# Fitting a minibinder to a DUF3846 domain

The site on this DUF3846 domain-containing protein from Bacillota mixes aromatic and aliphatic side chains with acidic loops. That poses a chemical problem: covering greasy surface is generally favorable, but stripping water from a nearby carboxylate is costly unless a polar partner takes its place.

Target sequence: MKILICEPGKHPYEKDIEHTLENLQKIVGGYIQAIYPYDEQVAVICNEDGIFLDLEWNRVVEKYGPIKGTFFICGLDFDDFCDLTDEQIKRYKKRFWNPEMLIPTPDGMIQVVISE

The starting minibinder has 75 residues and three helices: QELPLKTIWFLMFGLVRLLKEYQARVANGEGADDDRIIIREIKKILKYLRREYRNQIHAKHPGIGDKYMQYRDDQ

Structure prediction before any mutation:
Amino acid sequence: MKILICEPGKHPYEKDIEHTLENLQKIVGGYIQAIYPYDEQVAVICNEDGIFLDLEWNRVVEKYGPIKGTFFICGLDFDDFCDLTDEQIKRYKKRFWNPEMLIPTPDGMIQVVISE
Amino acid sequence: QELPLKTIWFLMFGLVRLLKEYQARVANGEGADDDRIIIREIKKILKYLRREYRNQIHAKHPGIGDKYMQYRDDQ
């Protein structure tokens, strides 16, 4: 299964993985949470318990807000995860290319996009 | 009637920060009985908010949720 991996502070990269729950959990470091920020057939997979864990802030994701720890993007095929297309990989590499710094404040979160 | 997912996320974030603060006070021997009560109430609210968050997401793709989401009863 071809996916796009986004680690905190790094540029995203593609990887081909064997589609097993164990491998999905290994990437995020625990139980998985799928979220659906986009109108196309893709999912963002993150750590379900990320908000409780001492993980690094990663990116702010549309409609869902900040994500802690490593996440990945995969395709959706109705009731399962599937490959990203080459076009999707290109678009989401661009979308998540720049690492973000997230700073908690009394009023919420400050998002700083880090160019280069 | 439903809170937006992003709003639920920030409510949980604030409560987790507050929970960790009270848990540290108790661990340092500074905690009173009231602090332990507050910890229990925060955990109850977090359990409710996590369930609401999961339910709204699950409704978007129930088949994926049923197959891959290992929702624990007590968190």

Nothing here is measured in a lab: all structures are computed, and each effect is judged from the predicted interface. Each design is compared with the parent sequence, meaning the best one so far. Substitutions are always in the binder.

## The acidic loops and their surroundings

Arg54→His + Lys67→Asn, in helices 2 and 3, is a large predicted loss for binding. In the parent, Arg54 forms a salt bridge with target Glu48, and Lys67 with target Asp80. Both replacements are shorter and largely uncharged, so lost charge pairing is a plausible cause, though the variant has no reliable pose to inspect.

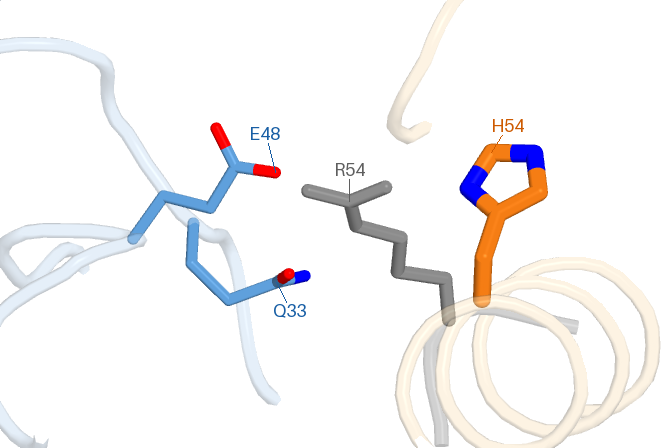
Arg54→His on the parent's pose, with the old side chain gray, the new one orange, and target Gln33 and Glu48 blue. Throughout, dashed lines are the polar contacts of just the one model drawn; a bond that most other predictions lack is treated as absent in the text.

Spread over all three helices, Phe13→Lys + Lys20→Arg + Ile57→Thr + Lys67→Gln is predicted to weaken binding greatly. The parent's Phe13 lies among target Ile51, Trp57, Pro104 and Met109, an awkward setting for a charge. Threonine offers target Tyr36 and Tyr64 less hydrocarbon than Ile57, and glutamine cannot keep the Asp80 salt bridge. Position 20 stays positive.

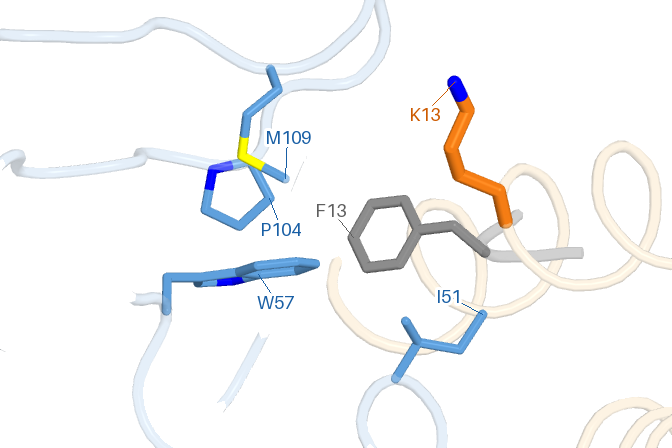
Phe13→Lys beside target Ile51, Trp57, Pro104 and Met109.

Arg50→Asn + Lys60→Leu + His61→Met + Gln70→Val, in helix 2 and the later loops: a far worse predicted binder. Arg50 pairs with target Glu48 and Asp49 while leaning on Phe52, and asparagine lacks both its charge and its reach. Valine cannot reproduce Gln70's hydrogen bond to target Gln25, and the other substitutions alter side chains resting on target Tyr36. Any of these could contribute.

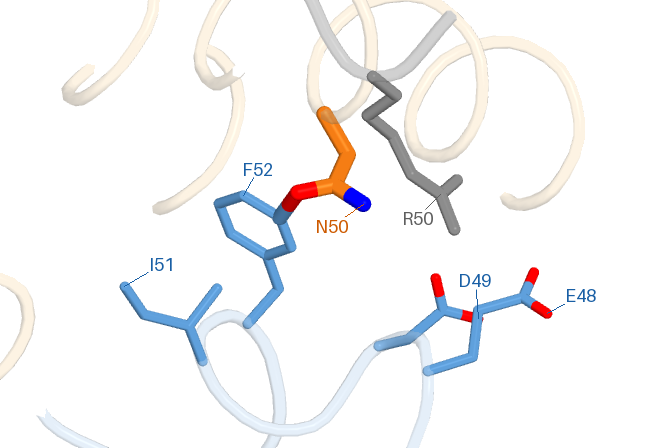
Arg50→Asn with target Glu48, Asp49, Ile51 and Phe52.

With Arg17→Phe + Lys60→Phe + Tyr68→Phe + Met69→Leu, the variant is expected to bind much worse. Tyr68, in helix 3, nestles against target Leu24, Ile32 and Phe81 while hydrogen bonding to His19 and Asp80. Phenylalanine keeps the ring but lacks the hydroxyl. That may matter, although the design also trades positive charges in helices 1 and 2 for bulky rings.

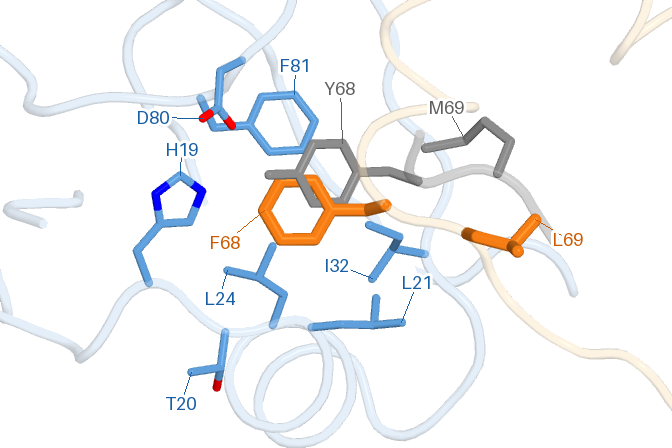
Tyr68→Phe + Met69→Leu near target His19, Leu24, Ile32, Asp80 and Phe81.

I'd call Lys20→Arg + Gly63→Ala a predicted winner for binding. In helix 1, arginine keeps lysine's hydrogen bond to the backbone of target Phe52. In helix 3, alanine settles against target Asp79, which glycine only grazes. That contact and alanine's preference for helices may outweigh the loss of binder Gln70's hydrogen bond to target Gln25, but neither substitution is tested alone. Both enter the parent sequence.

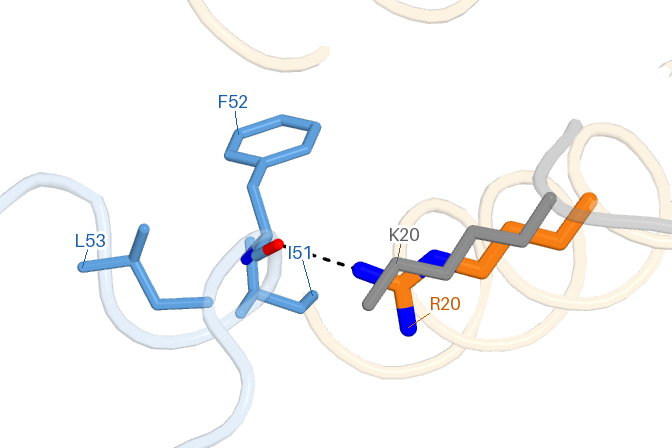
Lys20→Arg alongside target Ile51, Phe52 and Leu53.

## The ends of the chain and the long helices

Lys6→Asn + Lys60→Glu + Met69→Ile + Arg72→Ser is a computed gain for binding. Early in helix 1, Asn6 retains a backbone hydrogen bond to target Lys63, and its packing shifts from Tyr64 and Gly65 to Lys63 and Tyr64. Glu60 still rests on target Tyr36 despite the reversed charge. In the tail, Ile69 keeps target Ile32 and Gln33 but leaves Ala34, and Ser72 replaces salt bridges to target Glu48 and Asp49 with a hydrogen bond to Asp49.

Meanwhile, target Glu48 gains a salt bridge with binder Arg50 and contact with binder Tyr71, and Gln70 recovers its hydrogen bond. Perhaps the small serine makes room for them. All four substitutions are carried forward.

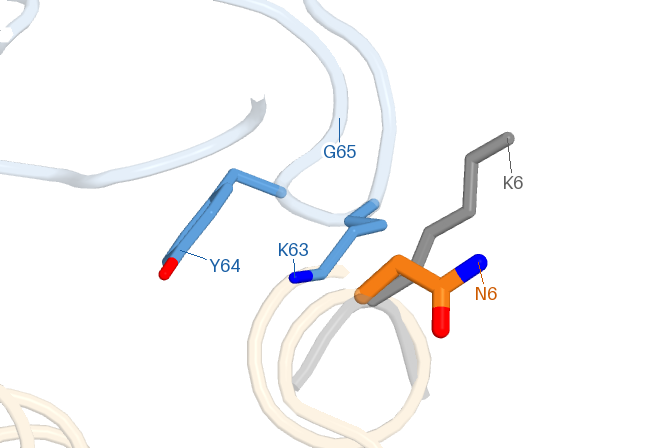
Lys6→Asn next to target Lys63, Tyr64 and Gly65.

Within helix 1, Trp9→Gly + Gly14→Asn sharply weakens predicted binding. Trp9 spreads its broad ring across target Ile51, Trp57 and Pro66, whereas Gly14 has no lasting contact. Glycine at position 9 removes that surface and may loosen the helix, making it the likelier cause.

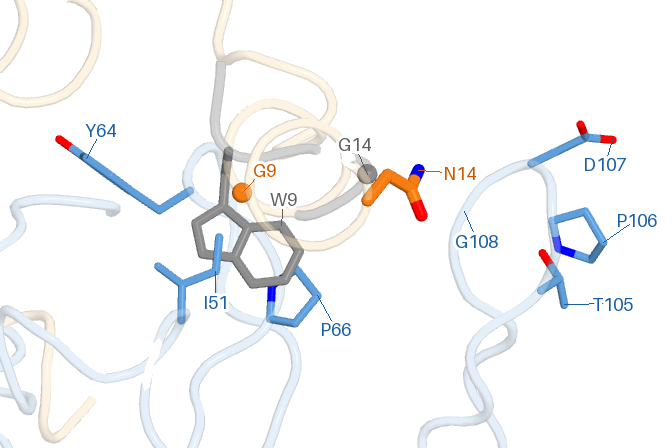
Trp9→Gly + Gly14→Asn on the parent's pose, near target Ile51, Tyr64, Pro66 and Thr105 through Gly108.

Arg50→Glu + Ile57→Leu, both in helix 2: a much poorer binder in the prediction. Glutamate would face target Glu48 and Asp49 with their own charge, probably turning attraction into repulsion. Leucine is a milder change, although its different branching could disturb Ile57's fit against target Gln33, Tyr36 and Tyr64.

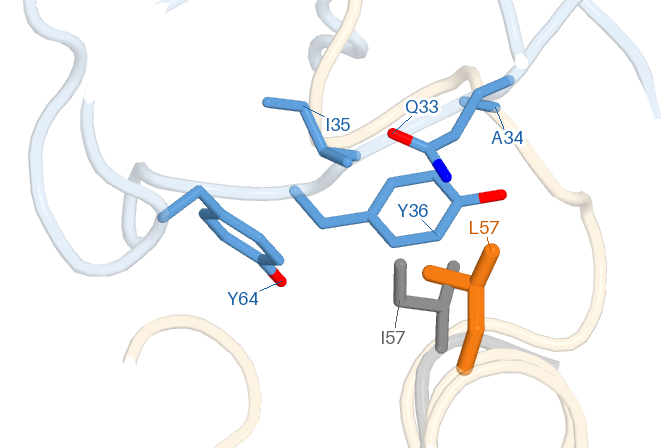
Ile57→Leu on the parent's pose, with target Gln33, Tyr36 and Tyr64.

As for Arg20→Ile + Leu46→Asn + Arg50→Leu + Glu60→Gln, this variant is modelled to bind far worse. Leu50 still touches target Phe52 but forms no salt bridges, Ile20 loses the hydrogen bond to Phe52's backbone, and Asn46 gives up a marginal contact there. Binder Arg17 also loses its bond to the backbone of target Thr105. New hydrogen bonds, from Gln60 to target Tyr64 and Tyr71 to target Gln33, apparently cannot compensate.

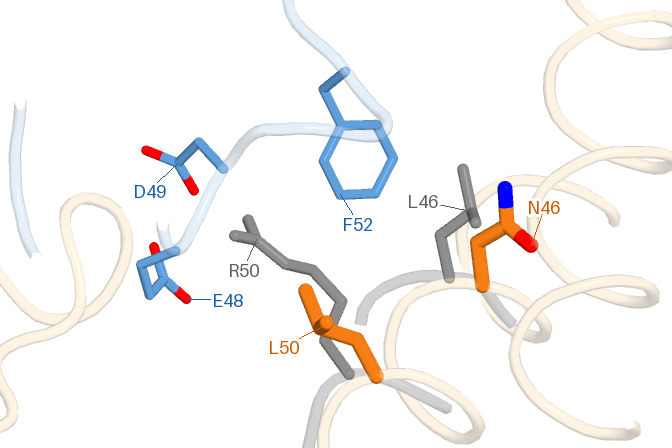
Arg50→Leu + Leu46→Asn facing target Glu48, Asp49 and Phe52.

## The hydrophobic patches and their rims

I'd rate Phe10→Leu + Tyr68→Thr a heavy loser for predicted binding. Phe10 covers target Pro66, Gly108 and Met109 from helix 1, and leucine offers less surface. Threonine has a hydroxyl, but is probably too short to reach target His19 and Asp80 while filling the space by Leu21, Leu24 and Phe81, as Tyr68 does.

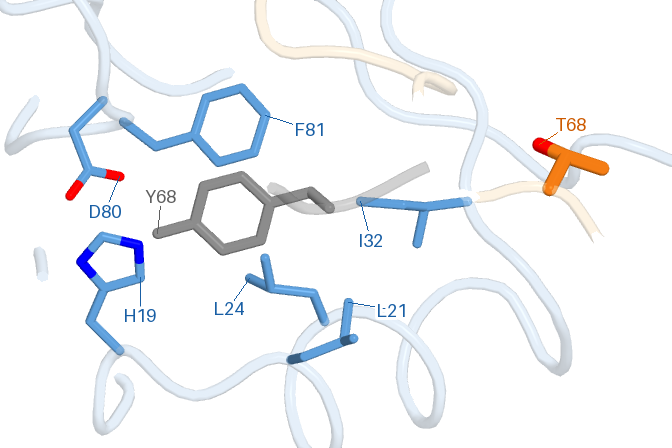
Tyr68→Thr on the parent's pose, among target His19, Leu21, Leu24, Asp80 and Phe81.

Phe13→Tyr + Arg17→Gln + Gly31→Ala + Ala63→Glu is a major loss for modelled binding. Tyrosine brings a hydroxyl into Phe13's nonpolar surroundings, glutamine may not preserve the bond to target Thr105, and Glu63 puts an acid beside target Asp79. Each is a possible cost. Gly31 lies in a binder loop without stable target contact.

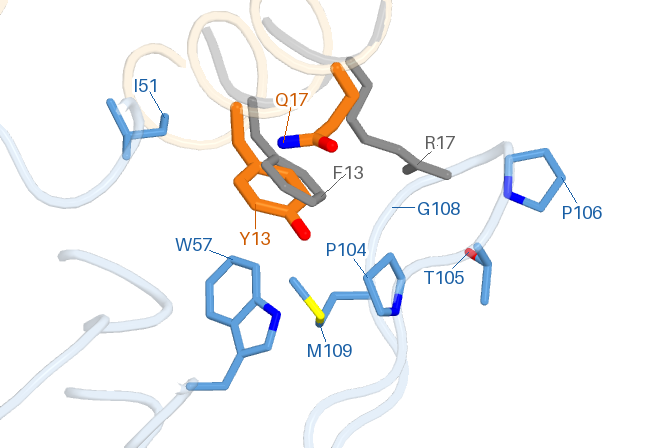
Phe13→Tyr + Arg17→Gln on the parent's pose, near target Ile51, Trp57, Pro104, Thr105 and Met109.

In the loops flanking helix 3, His61→Arg + Ser72→Arg is predicted to weaken binding severely. Arg61 stays on target Tyr36 and hydrogen bonds to Gln41, but abandons Leu76. Arg72 regains salt bridges to target Glu48 and Asp49, while binder Tyr71 loses touch with Glu48 and binder Tyr68 with target Leu21. The added polar contacts seem not to repay the lost packing.

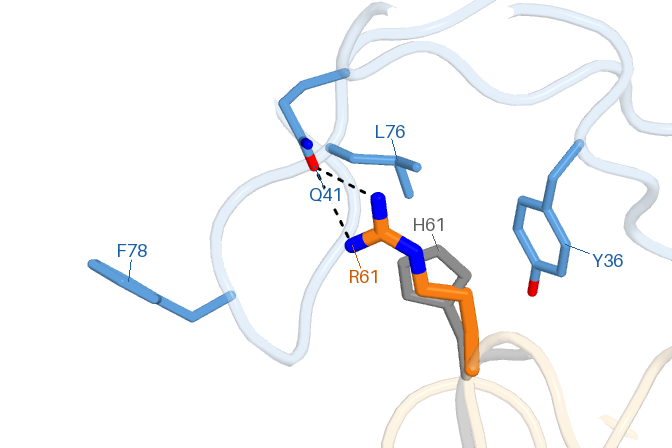
His61→Arg with target Tyr36, Gln41, Leu76 and Phe78.

Trp9→Gly + Phe13→Gly + Arg20→Thr + Lys67→Arg: a far weaker binder, by computation. Helix 1 loses the rings that cover target Ile51 and Trp57, and the glycines may destabilize it. Threonine probably falls short of the target's Phe52 backbone, while Arg67 conserves the charge facing target Asp80. No dependable pose emerges to check these ideas.

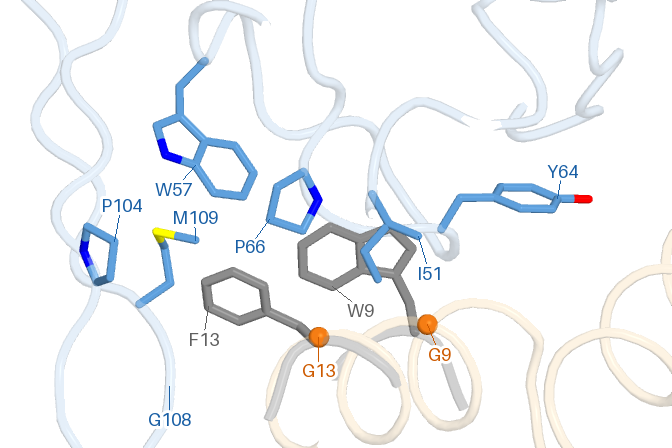
Phe13→Gly + Trp9→Gly on the parent's pose, over target Ile51, Trp57, Pro66, Pro104 and Met109.

With Asn6→Gln + Val16→Ala, both in helix 1, the design is expected to bind much worse. Gln6 remains against target Lys63 and Tyr64 but loses the backbone hydrogen bond. Ala16 keeps valine's contact with target Phe52 and adds Ile51. Binder Trp9, though unchanged, leaves target Ile51 and Trp57 for Ile35 and the Tyr64 backbone. Modest substitutions thus appear able to reseat the helix.

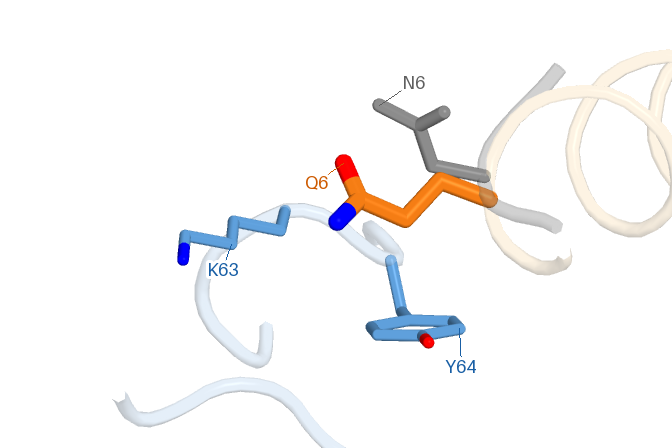
Asn6→Gln by target Lys63 and Tyr64, with the parent laid onto the variant's pose.

## Around the target's strands and Phe52

I'd call Met12→Leu + Tyr53→Ile + Glu60→Asn + Tyr71→Arg a predicted loser for binding, by a wide margin. Met12 only brushes target Ile51, as Tyr53 does Gln33 and Tyr64. Glu60 rests on target Tyr36, and Tyr71 on target Glu48, where arginine might seem welcome. These contacts do not explain so large a drop.

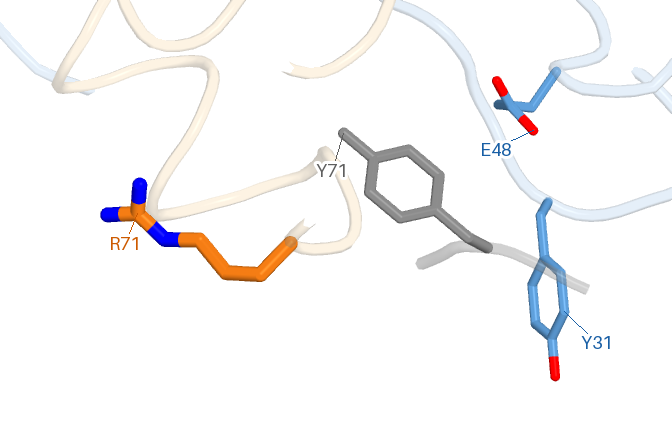
Tyr71→Arg on the parent's pose, beside target Tyr31 and Glu48.

The loop pair His61→Trp + Gln70→Ile is a steep loss for predicted binding. Tryptophan may be too bulky for histidine's place against target Tyr36 and Leu76. Isoleucine might still cover target Tyr31, but its side chain cannot hydrogen bond to Gln25.

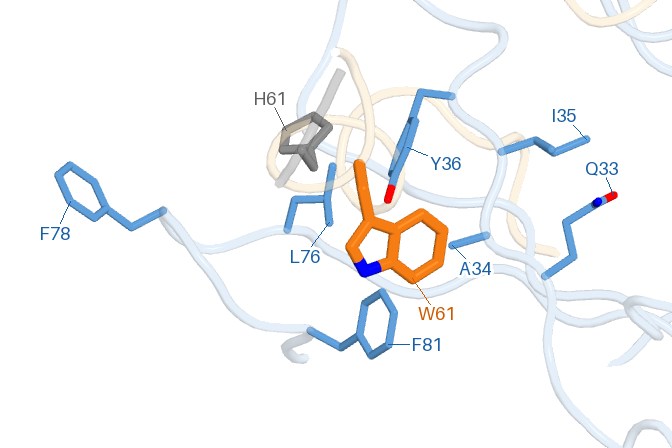
His61→Trp on the parent's pose, near target Tyr36, Leu76, Phe78 and Phe81.

Back in helix 1, Phe13→Ala + Arg20→Lys leaves predicted binding about as it is. Ala13 retains only target Ile51, and Lys20 scarcely reaches target Phe52. Binder Met12 now lies against Ile51, perhaps compensating in part. The ring at position 13 therefore looks dispensable here. If lysine, tyrosine or glycine there harms the earlier designs, polarity or helix flexibility is a likelier reason than lost contact. The parent sequence stays unchanged.

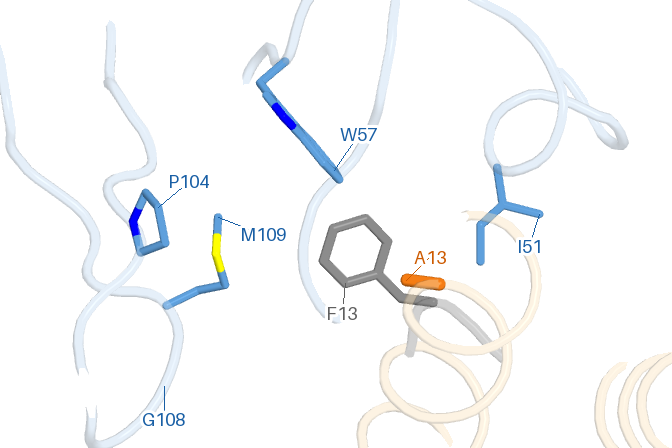
Phe13→Ala beside target Ile51, Trp57, Pro104, Gly108 and Met109.

Phe10→Ala + Leu46→Glu + Arg50→Leu + Ile64→Leu: a much worse predicted binder. Alanine removes the ring over target Pro66 and Met109, Leu50 forfeits the salt bridges, and Glu46 adds negative charge near target Phe52. In helix 3, leucine also reshapes a side chain fitted against target Leu76 and Phe81. Their separate costs cannot be resolved.

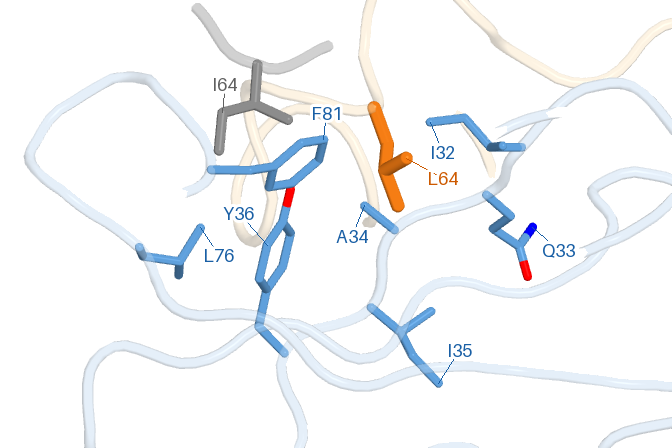
Ile64→Leu on the parent's pose, among target Ile32, Ala34, Tyr36, Leu76 and Phe81.

## The whole interface

The best design overall carries Lys6→Asn + Lys20→Arg + Lys60→Glu + Gly63→Ala + Met69→Ile + Arg72→Ser. It has a confidently modelled interface and is predicted to bind better than the starting minibinder.

Final sequence: QELPLNTIWFLMFGLVRLLREYQARVANGEGADDDRIIIREIKKILKYLRREYRNQIHAEHPAIGDKYIQYSDDQ

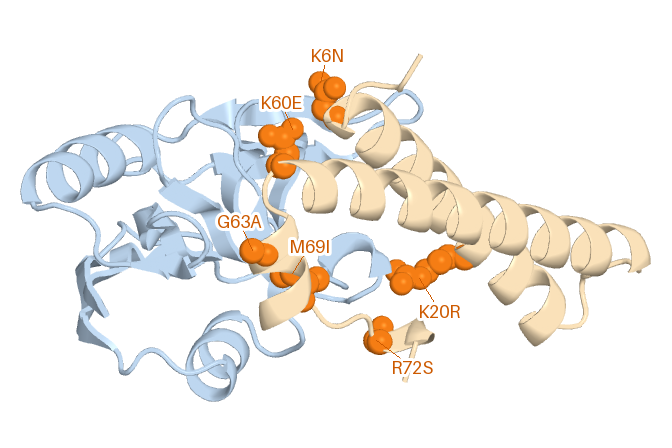
The final complex, with the target pale blue, the binder pale orange, and side chains that differ from the start as orange spheres.

Because every design combines substitutions, preferences at single positions remain inferences. Along binder helix 1, the predictions favor aromatic Trp9 and Phe10 over the patch formed by target Ile51, Trp57, Pro66 and Met109, with Asn6 and Val16 apparently helping to seat the helix. Position 13 accepts phenylalanine or, alongside Lys20, alanine.

At the acidic loops, they favor long, positive side chains: binder Arg50 and Arg54 at target Glu48 and Asp49, and binder Lys67 at target Asp80. Extra positive charge is not automatically useful, since the favored sequence has serine at position 72. Around helix 3, they favor binder His61 and Ile64 against target Leu76, a small Ala63, a Tyr68 that combines packing with hydrogen bonding, and a polar Gln70.

The predictions argue against glycine in place of the helix 1 aromatics, neutral or acidic residues at position 50, larger side chains at position 61, and giving up either the ring or the hydroxyl of Tyr68.